Biochemist: How does a small protein grip a surface where alanine and glycine offer little to wrap around, and where nonpolar patches lie beside charged side chains and backbone groups that water solvates well? That is the problem at this site on the molybdenum ABC transporter ATP-binding protein from Neisseria.

The target sequence is: MKEQTMTPIAALIYRGEGNDELRLLWQAVENWRRQGLRVVGLLNKLDANGNKMRDRTASLTDSREYAIMYDGGCSDDACLLDPHGLAASSEVIREALASPPDILVFNKFGHTESENSGLIEEYAAAVGAGIPVVSLLSEKYLPEWRNFTDGMGTELTGTEDLAAWAAAVAAG

The starting design, an 80-residue minibinder, is: SVLRLFARLANYRMRVVDRGDGRWAIVYDMPAELAAEFPADDPDVRIEYLPGGMARLHLIFPADYSNADAFFDMFRRWRR

Predicted complex (target, then binder):
């Protein structure tokens, strides 16, 4: 029998643009809340056509929107981060550490996090505190994420994986 | 890297302890070889070796630190 050990550190892995995976994660948040779980964090918005708005995130706590990266802010291995959005994201993590949710959605582990920049401090703090964290993860940063998690991260695909993970790690 | 140290903490039970000297600590019990990878020259880090190849890692903070303050501060210092 396969061991079903799920860890608090999880990523929903996507290829390409990740539109489907973003939609699945938004649906998972809704489902978790219907189950009575407290879910906070940040997640990219979807546009009217159901596609990812790469430079826009929403707070899952208060629905305010932030520009975490300037539109077109990545070039030649460099990304331009919006300081206002970074500060707001840090406050989301600080609040989660003070009043831990059942699940923290940490938008994505991406280019800046793979280079130990961006929101990596916030990610590390939430992980070190033992808060269940889920992020979108492009397959191209999977090696970096596996290295960061020391091979102990839970890799998710699809709705069933998201549900099983939450059932295993959310505080009861 | 220091980031992996934070991921390792998630695998061990966290306890908060009043030290009795006006400071508090986050405490983890883990295998000694893993604890030894934490920066023991940091004055806020103490490693107490236990029988059976185990260690108790103490992360020490002033009474007025929140958990967030503690983790951000330690991460920033250990990043190097």
């Amino acid at each position: 029998m396969k061991e079903q050990t799920m860890t608090p550190i999880a990523a929903l892995i996507y290829r390409g643009e990740g539109n489907d995976e973003l939609r699945l994660l938004w649906q998972a948040v809704e489902n978790w809340r219907r189950q009575g779980l407290r879910v906070v964090g940040l997640l990219n918005k979807l546009d009217a056509n159901g596609n990812k708005m790469r430079d826009r995130t929403a707070s899952l706590t208060d629905s305010r929107e932030y520009a975490i990266m300037y539109d077109g802010g990545c070039s030649d291995d460099a990304c331009l981060l919006d300081p206002h959005g970074l500060a707001a994201s840090s406050e989301v993590i600080r609040e989660a550490l003070a009043s831990p949710p059942d699940i923290l959605v940490f938008n994505k582990f991406g280019h800046t996090e793979s280079e130990n920049s961006g929101l990596i401090e916030e990610y590390a703090a939430a992980v070190g505190a033992g808060i269940p964290v889920v992020s979108l993860l492009s397959e191209k940063y999977l090696p970096e994420w596996r290295n960061f998690t020391d091979g102990m991260g839970t890799e998710l695909t699809g709705t069933e994986d998201l549900a099983a993970w939450a059932a295993a790690v959310a505080a009861g | 890297s220091v980031l992996r140290l934070f991921a390792r903490l998630a695998n061990y039970r966290m306890r908060v302890v009043d030290r009795g000297d006006g400071r508090w600590a986050i405490v983890y019990d883990m295998p000694a070889e893993l604890a030894a990878e934490f920066p023991a020259d940091d004055p806020d880090v103490r490693i107490e070796y236990l029988p059976g190849g185990m260690a108790r890692l103490h992360l020490i903070f002033p009474a007025d630190y929140s958990n967030a303050d503690a983790f951000f501060d330690m991460f920033r210092r250990w990043r190097r």

Structural biologist: The binder meets that surface mainly with its first and third helices. All the structures and binding effects here are computed, and would need confirming by experiment.

Biochemist: Let's call the best design at each point the parent sequence, and compare each trial with it. What does F71N do?

Structural biologist: Binder F71, in helix 3, lies against target A125, G128 and A129. With asparagine, predicted affinity falls. No reliable bound arrangement emerges, but a small amide probably cannot cover those small residues as a phenyl ring does.

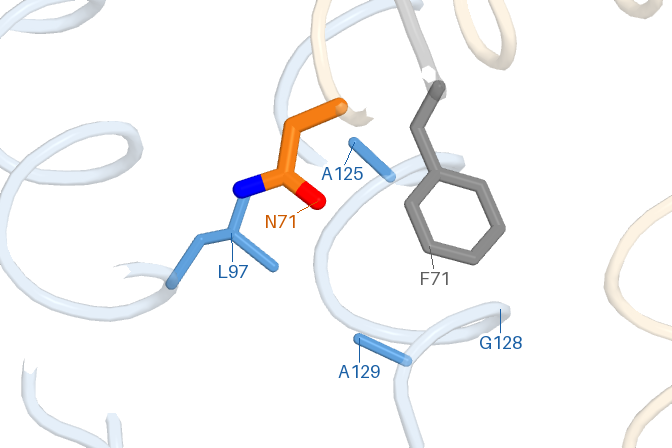
F71N is overlaid on the parent pose near target L97, A125, G128 and A129, with the old side chain gray, the new one orange and target residues blue. Only one of the repeated predictions is pictured each time, with dashes for its possible hydrogen bonds; the text follows the consensus of the predictions, so the two can differ.

Biochemist: And next door, F72Y?

Structural biologist: Binder F72 touches target R94, E121, E122 and A125. The substitution is predicted to be deleterious. The variant's placement is uncertain, so contacts cannot explain why an added hydroxyl is unwelcome among these charged neighbours.

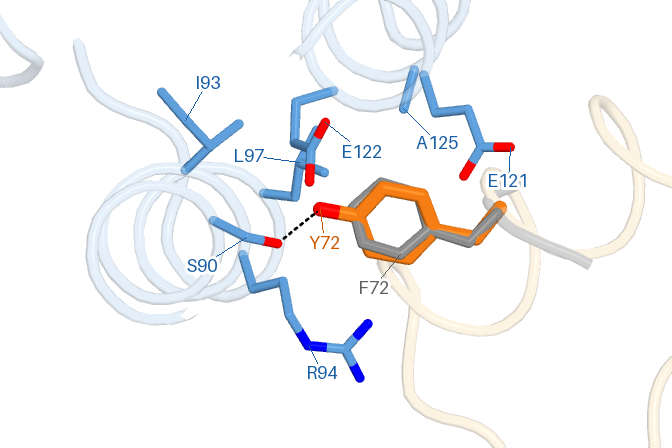
F72Y is shown with target R94, L97, E121, E122 and A125.

Biochemist: What about L3V, in helix 1?

Structural biologist: Binder L3 rests on target F148, and predicted affinity falls when valine replaces it. There is no dependable model of that complex. Valine is shorter and less comfortable in a helix, and either property could matter.

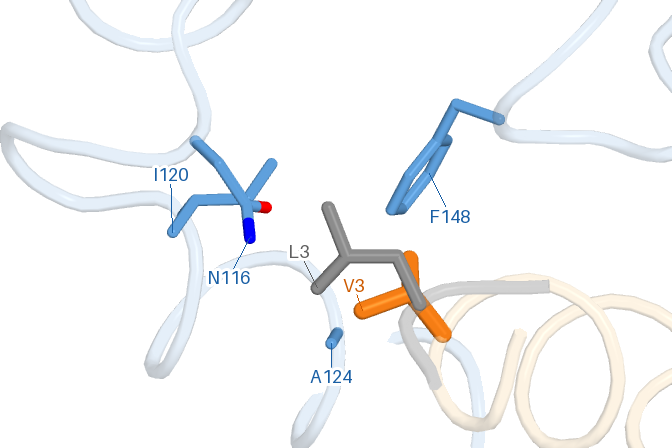
L3V is shown with target N116, I120, A124 and F148.

Biochemist: How does F72W fare?

Structural biologist: This again replaces the ring lying against target R94, E121, E122 and A125. Tryptophan is predicted to be deleterious. Its contacts are unresolved, though together with tyrosine it suggests that enlarging the aromatic group suits this position poorly.

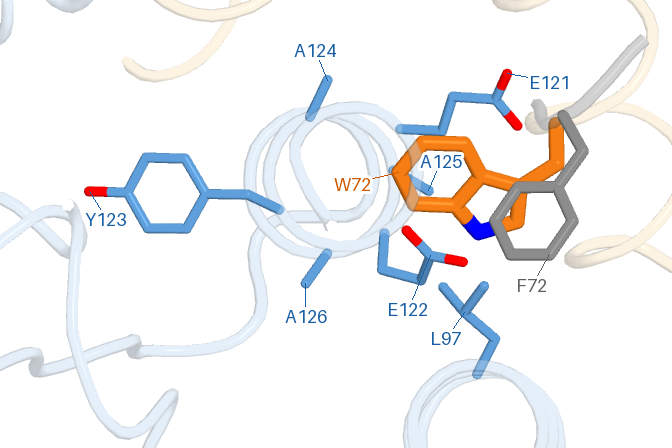
F72W is overlaid on the parent pose near target L97, E121, E122 and A125.

Biochemist: What happens with M14F?

Structural biologist: Binder M14 sits in a loop and touches target A129. Predicted affinity falls, and the binder has no well-defined position on the target. Perhaps a rigid ring adapts to this spot less readily than a flexible chain.

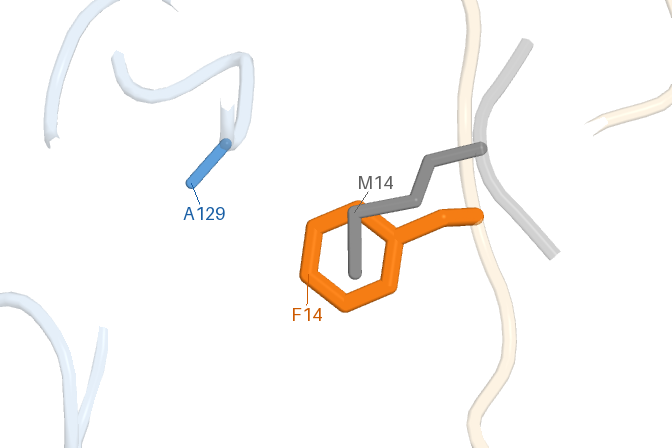
M14F is shown beside target A129.

Biochemist: And F6Y?

Structural biologist: Binder F6, in helix 1, covers target A124. The change is predicted to be deleterious. Without a trustworthy structure, I can only suggest that the hydroxyl would give up water without finding a hydrogen-bond partner.

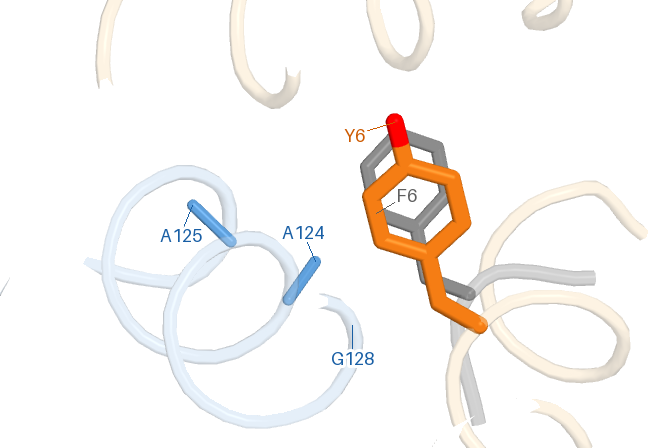
F6Y is shown with target A124, A125 and G128.

Biochemist: What comes of combining A7L+Y28L+A68E+F71Y?

Structural biologist: Binder A7 touches target T149, and binder Y28, in strand 2, hydrogen-bonds to the backbone of target G128. In helix 3, A68 meets target L97, while F71 covers target A125, G128 and A129. Predicted affinity falls for the combination, whose bound geometry is unclear. Removing a hydrogen bond or placing a charge beside leucine could hurt, but no single substitution can be blamed.

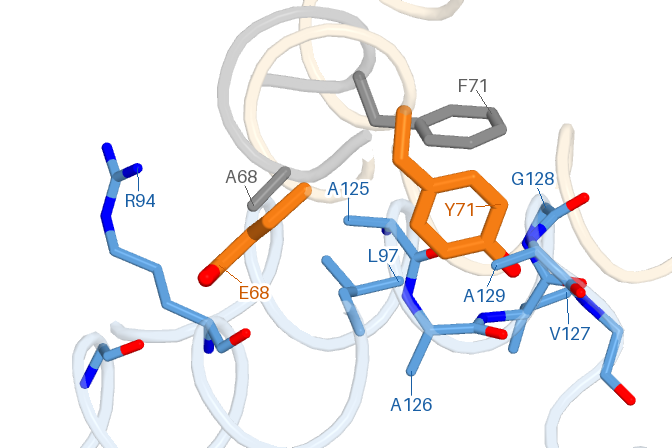
F71Y and A68E are overlaid on the parent pose near target R94, L97, A125, G128 and A129.

Biochemist: What does A10L do?

Structural biologist: Binder A10, in helix 1, contacts target V127. Leucine is predicted to be deleterious, and its contacts cannot be assigned reliably. A branched, wholly nonpolar side chain may fit poorly so near the target's backbone.

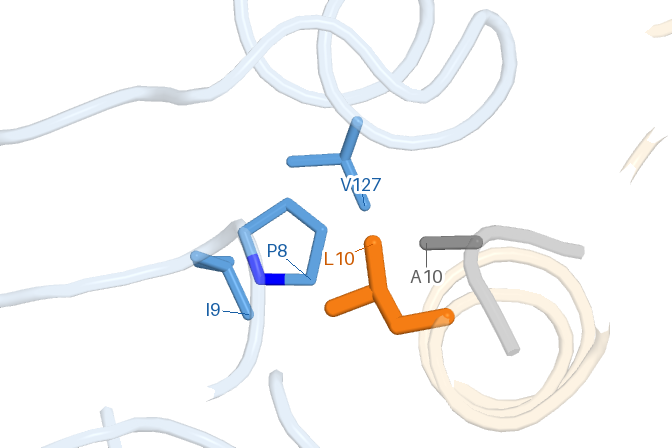
A10L is shown with target P8, I9 and V127.

Biochemist: And L9K, one position earlier?

Structural biologist: Binder L9 lies against target G128. Predicted affinity falls with lysine, so the starting design remains the parent sequence. No convincing complex is modelled, but glycine offers no countercharge, which could make a lysine costly to bury.

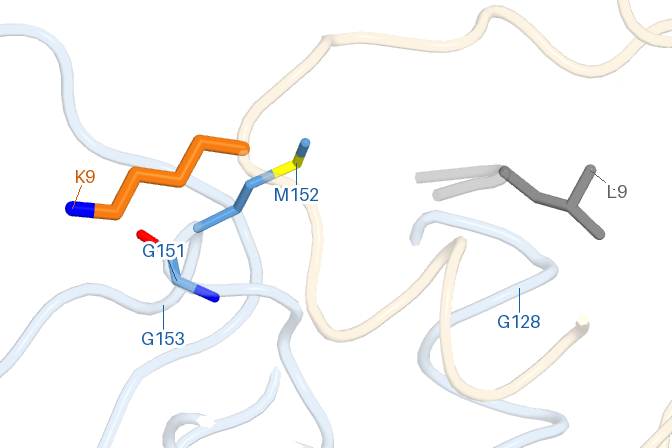
L9K is overlaid on the parent pose near target G128, G151, M152 and G153.

Biochemist: How about L3M?

Structural biologist: The leucine's partner is target F148. With methionine, predicted affinity rises, and L3M enters the parent sequence. Binder M3 keeps that contact and also reaches target A124, although binder R4 stops packing against target N147. The longer, unbranched chain probably spans the nonpolar surface better.

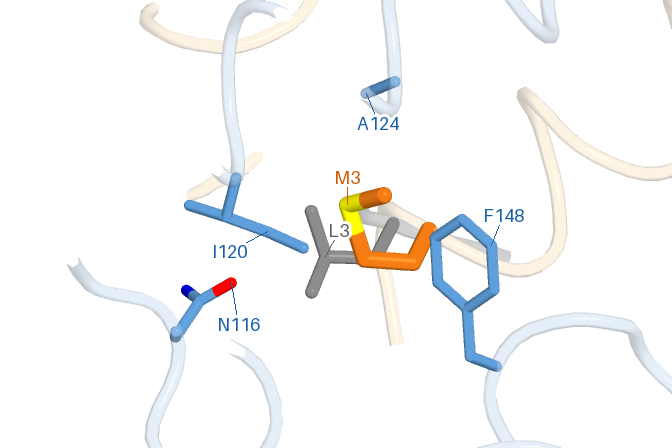
L3M is shown with target N116, I120, A124 and F148.

Biochemist: With M3 in the binder, what does F6Y do?

Structural biologist: Binder F6 still sits on target A124. Predicted affinity falls sharply, and again the complex is poorly defined. Since tyrosine loses in both backgrounds, the likely preference is for a ring with no polar tip.

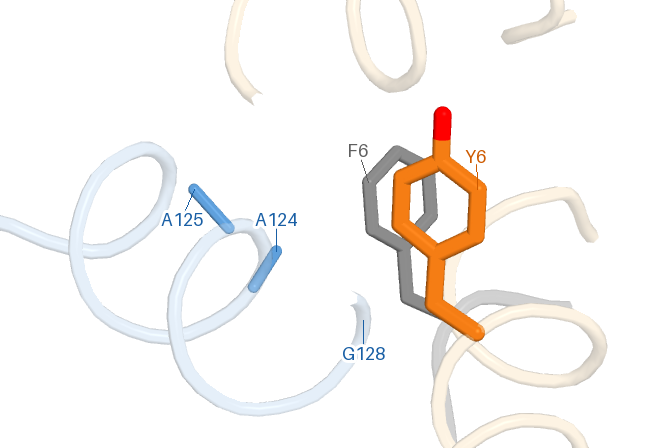
F6Y is shown beside target A124, A125 and G128.

Biochemist: What about A7I?

Structural biologist: The methyl group of binder A7, in helix 1, touches target T149. Isoleucine is predicted to be strongly beneficial and is carried forward. Binder I7 contacts target T7, I9, T149 and M152, so it seems to fill a largely nonpolar space that alanine leaves empty.

Its neighbours adjust too. Binder R4 gains target M152, binder F6 gains target G128, and binder A10 moves from target I9 and V127 to P8. The salt bridge from binder R8 to target D150 disappears, a loss that the extra packing apparently outweighs.

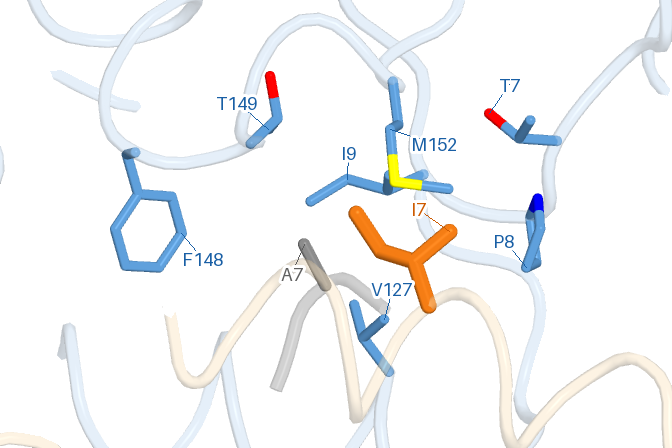
A7I is shown with target T7, P8, I9, V127, F148, T149 and M152.

Biochemist: What comes of A10N+M14R+E33D+F72R?

Structural biologist: In this parent sequence, A10 touches target P8, and F72 lies against target R94, E121, E122 and A125. Neither binder M14 nor E33, in helix 2, has a persistent target contact. Predicted affinity rises, and all four substitutions are kept.

Binder N10 stays against target P8 and hydrogen-bonds to the backbone of target V127. Binder R14 hydrogen-bonds to the backbone of target G128 and A129, and leans on the latter. Binder R72 retains only target E121, while binder D33 has no lasting partner on the target. Satisfying backbone groups may help, as may a positive charge near glutamate, but the trial cannot separate these effects.

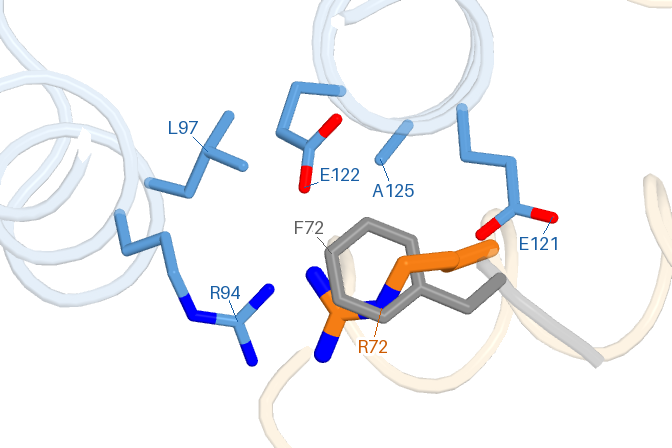
F72R is shown with target R94, L97, E121, E122 and A125.

Biochemist: How does F75M fare?

Structural biologist: Binder F75, in helix 3, covers target I120, E121 and A124. Methionine is predicted to be deleterious. It keeps target E121 and A124 but loses I120, while binder R72 picks up target A125. The broad ring probably covers this stretch of helix better than a slender chain can.

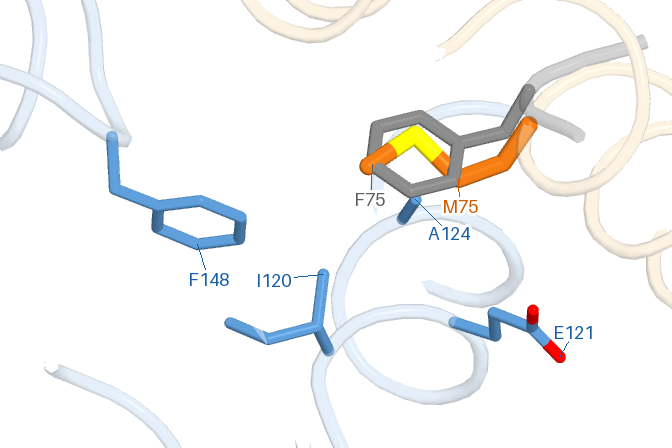
F75M is shown with target I120, E121, A124 and F148.

Biochemist: And M3Q?

Structural biologist: Binder M3 now touches target A124, V127 and F148. Predicted affinity falls steeply with glutamine, which keeps only target F148. Binder I7 also loses target T7 and I9, and binder R4 loses target M152, although the salt bridge from binder R8 to target D150 returns. Glutamine is about as long as methionine, so polarity is the likely problem, and the disturbance appears to spread along the helix.

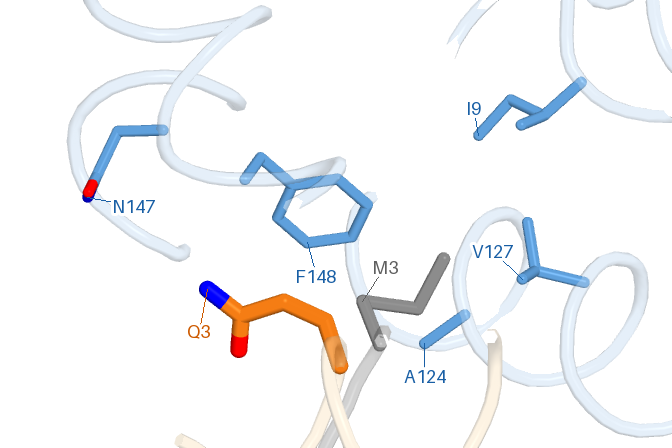
M3Q is shown with target I9, A124, V127, N147 and F148.

Biochemist: What does M3V do?

Structural biologist: It replaces the same methionine against target A124, V127 and F148, and is predicted to be deleterious. Valine reaches only target F148. It seems too short to span the patch, though staying nonpolar may explain why it costs less than glutamine.

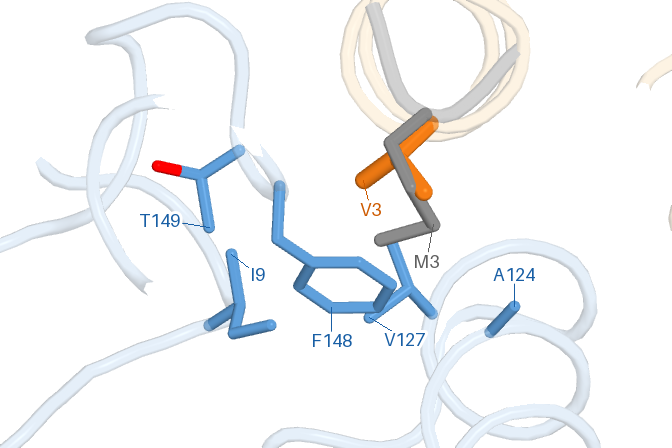
M3V is shown with target I9, A124, V127, F148 and T149.

Biochemist: What comes of M3W+R4F+R8T+A68L?

Structural biologist: Binder M3 spans target A124, V127 and F148, and binder R4 touches target D150 and M152. Binder R8 also meets target M152, while binder A68 rests on target L97. Together, the substitutions are predicted to be strongly deleterious.

Binder W3 keeps methionine's partners, adds target I9 and T149, and hydrogen-bonds to the backbone of target F148. Binder L68 adds target A125, and binder S1 gains a hydrogen bond to target D150. But binder F4 only grazes target M152, and binder T8 has no stable contact. Binder I7 trades target I9 and T149 for P8, which binder N10 loses. Tryptophan may crowd isoleucine out of its place, though the other substitutions could share the blame. New contacts can come at a neighbour's expense.

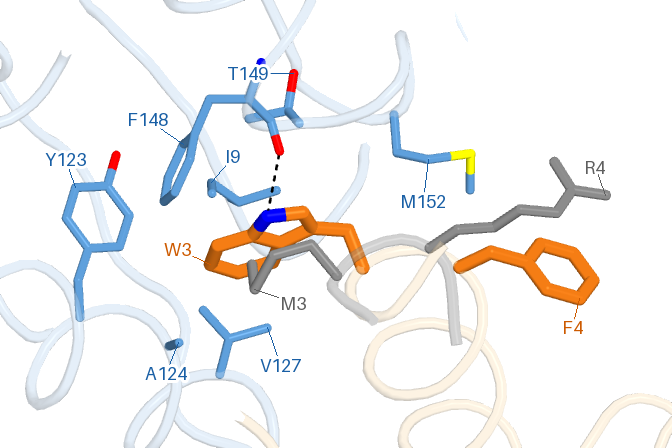
M3W and R4F are shown with target I9, A124, V127, F148, T149 and M152.

Biochemist: Which design ranks highest overall?

Structural biologist: The one carrying L3M+A7I+A10N+M14R+E33D+F72R. Its predicted affinity is far above that of the starting design, and its interface is modelled with confidence.

Its sequence is: SVMRLFIRLNNYRRRVVDRGDGRWAIVYDMPADLAAEFPADDPDVRIEYLPGGMARLHLIFPADYSNADAFRDMFRRWRR

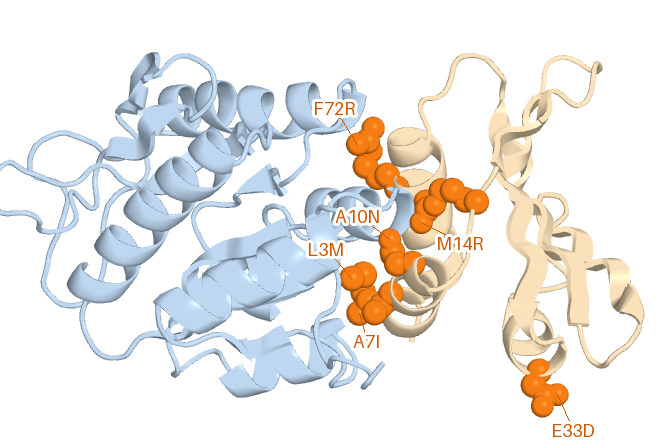
The whole final complex is shown with the target pale blue, the binder pale orange and the side chains that differ from the start as orange spheres.

Biochemist: So what does this target want from a binder?

Structural biologist: The predictions favor a closely fitted nonpolar centre. On the binder, that means flexible methionine at position 3, reaching target A124, V127 and F148, and isoleucine at position 7, among target T7, I9, T149 and M152. Phenylalanines at binder positions 6, 71 and 75 cover the target helix rich in alanine and glycine.

Around that centre, they favor polar groups with partners. Binder N10 and R14 hydrogen-bond to the target backbone from V127 to A129, and binder R72 lies against target E121, though those substitutions are supported only as a group. Binder R76 and R79 form salt bridges with that same glutamate, but no trial tests them.

The predictions argue against a short or polar residue at binder position 3, tyrosine at 6, lysine at 9, leucine at 10, phenylalanine at 14, larger aromatics at 72, and giving up the rings at 71 or 75. Added bulk is expected to help where it fills empty space and leaves its neighbours' packing intact.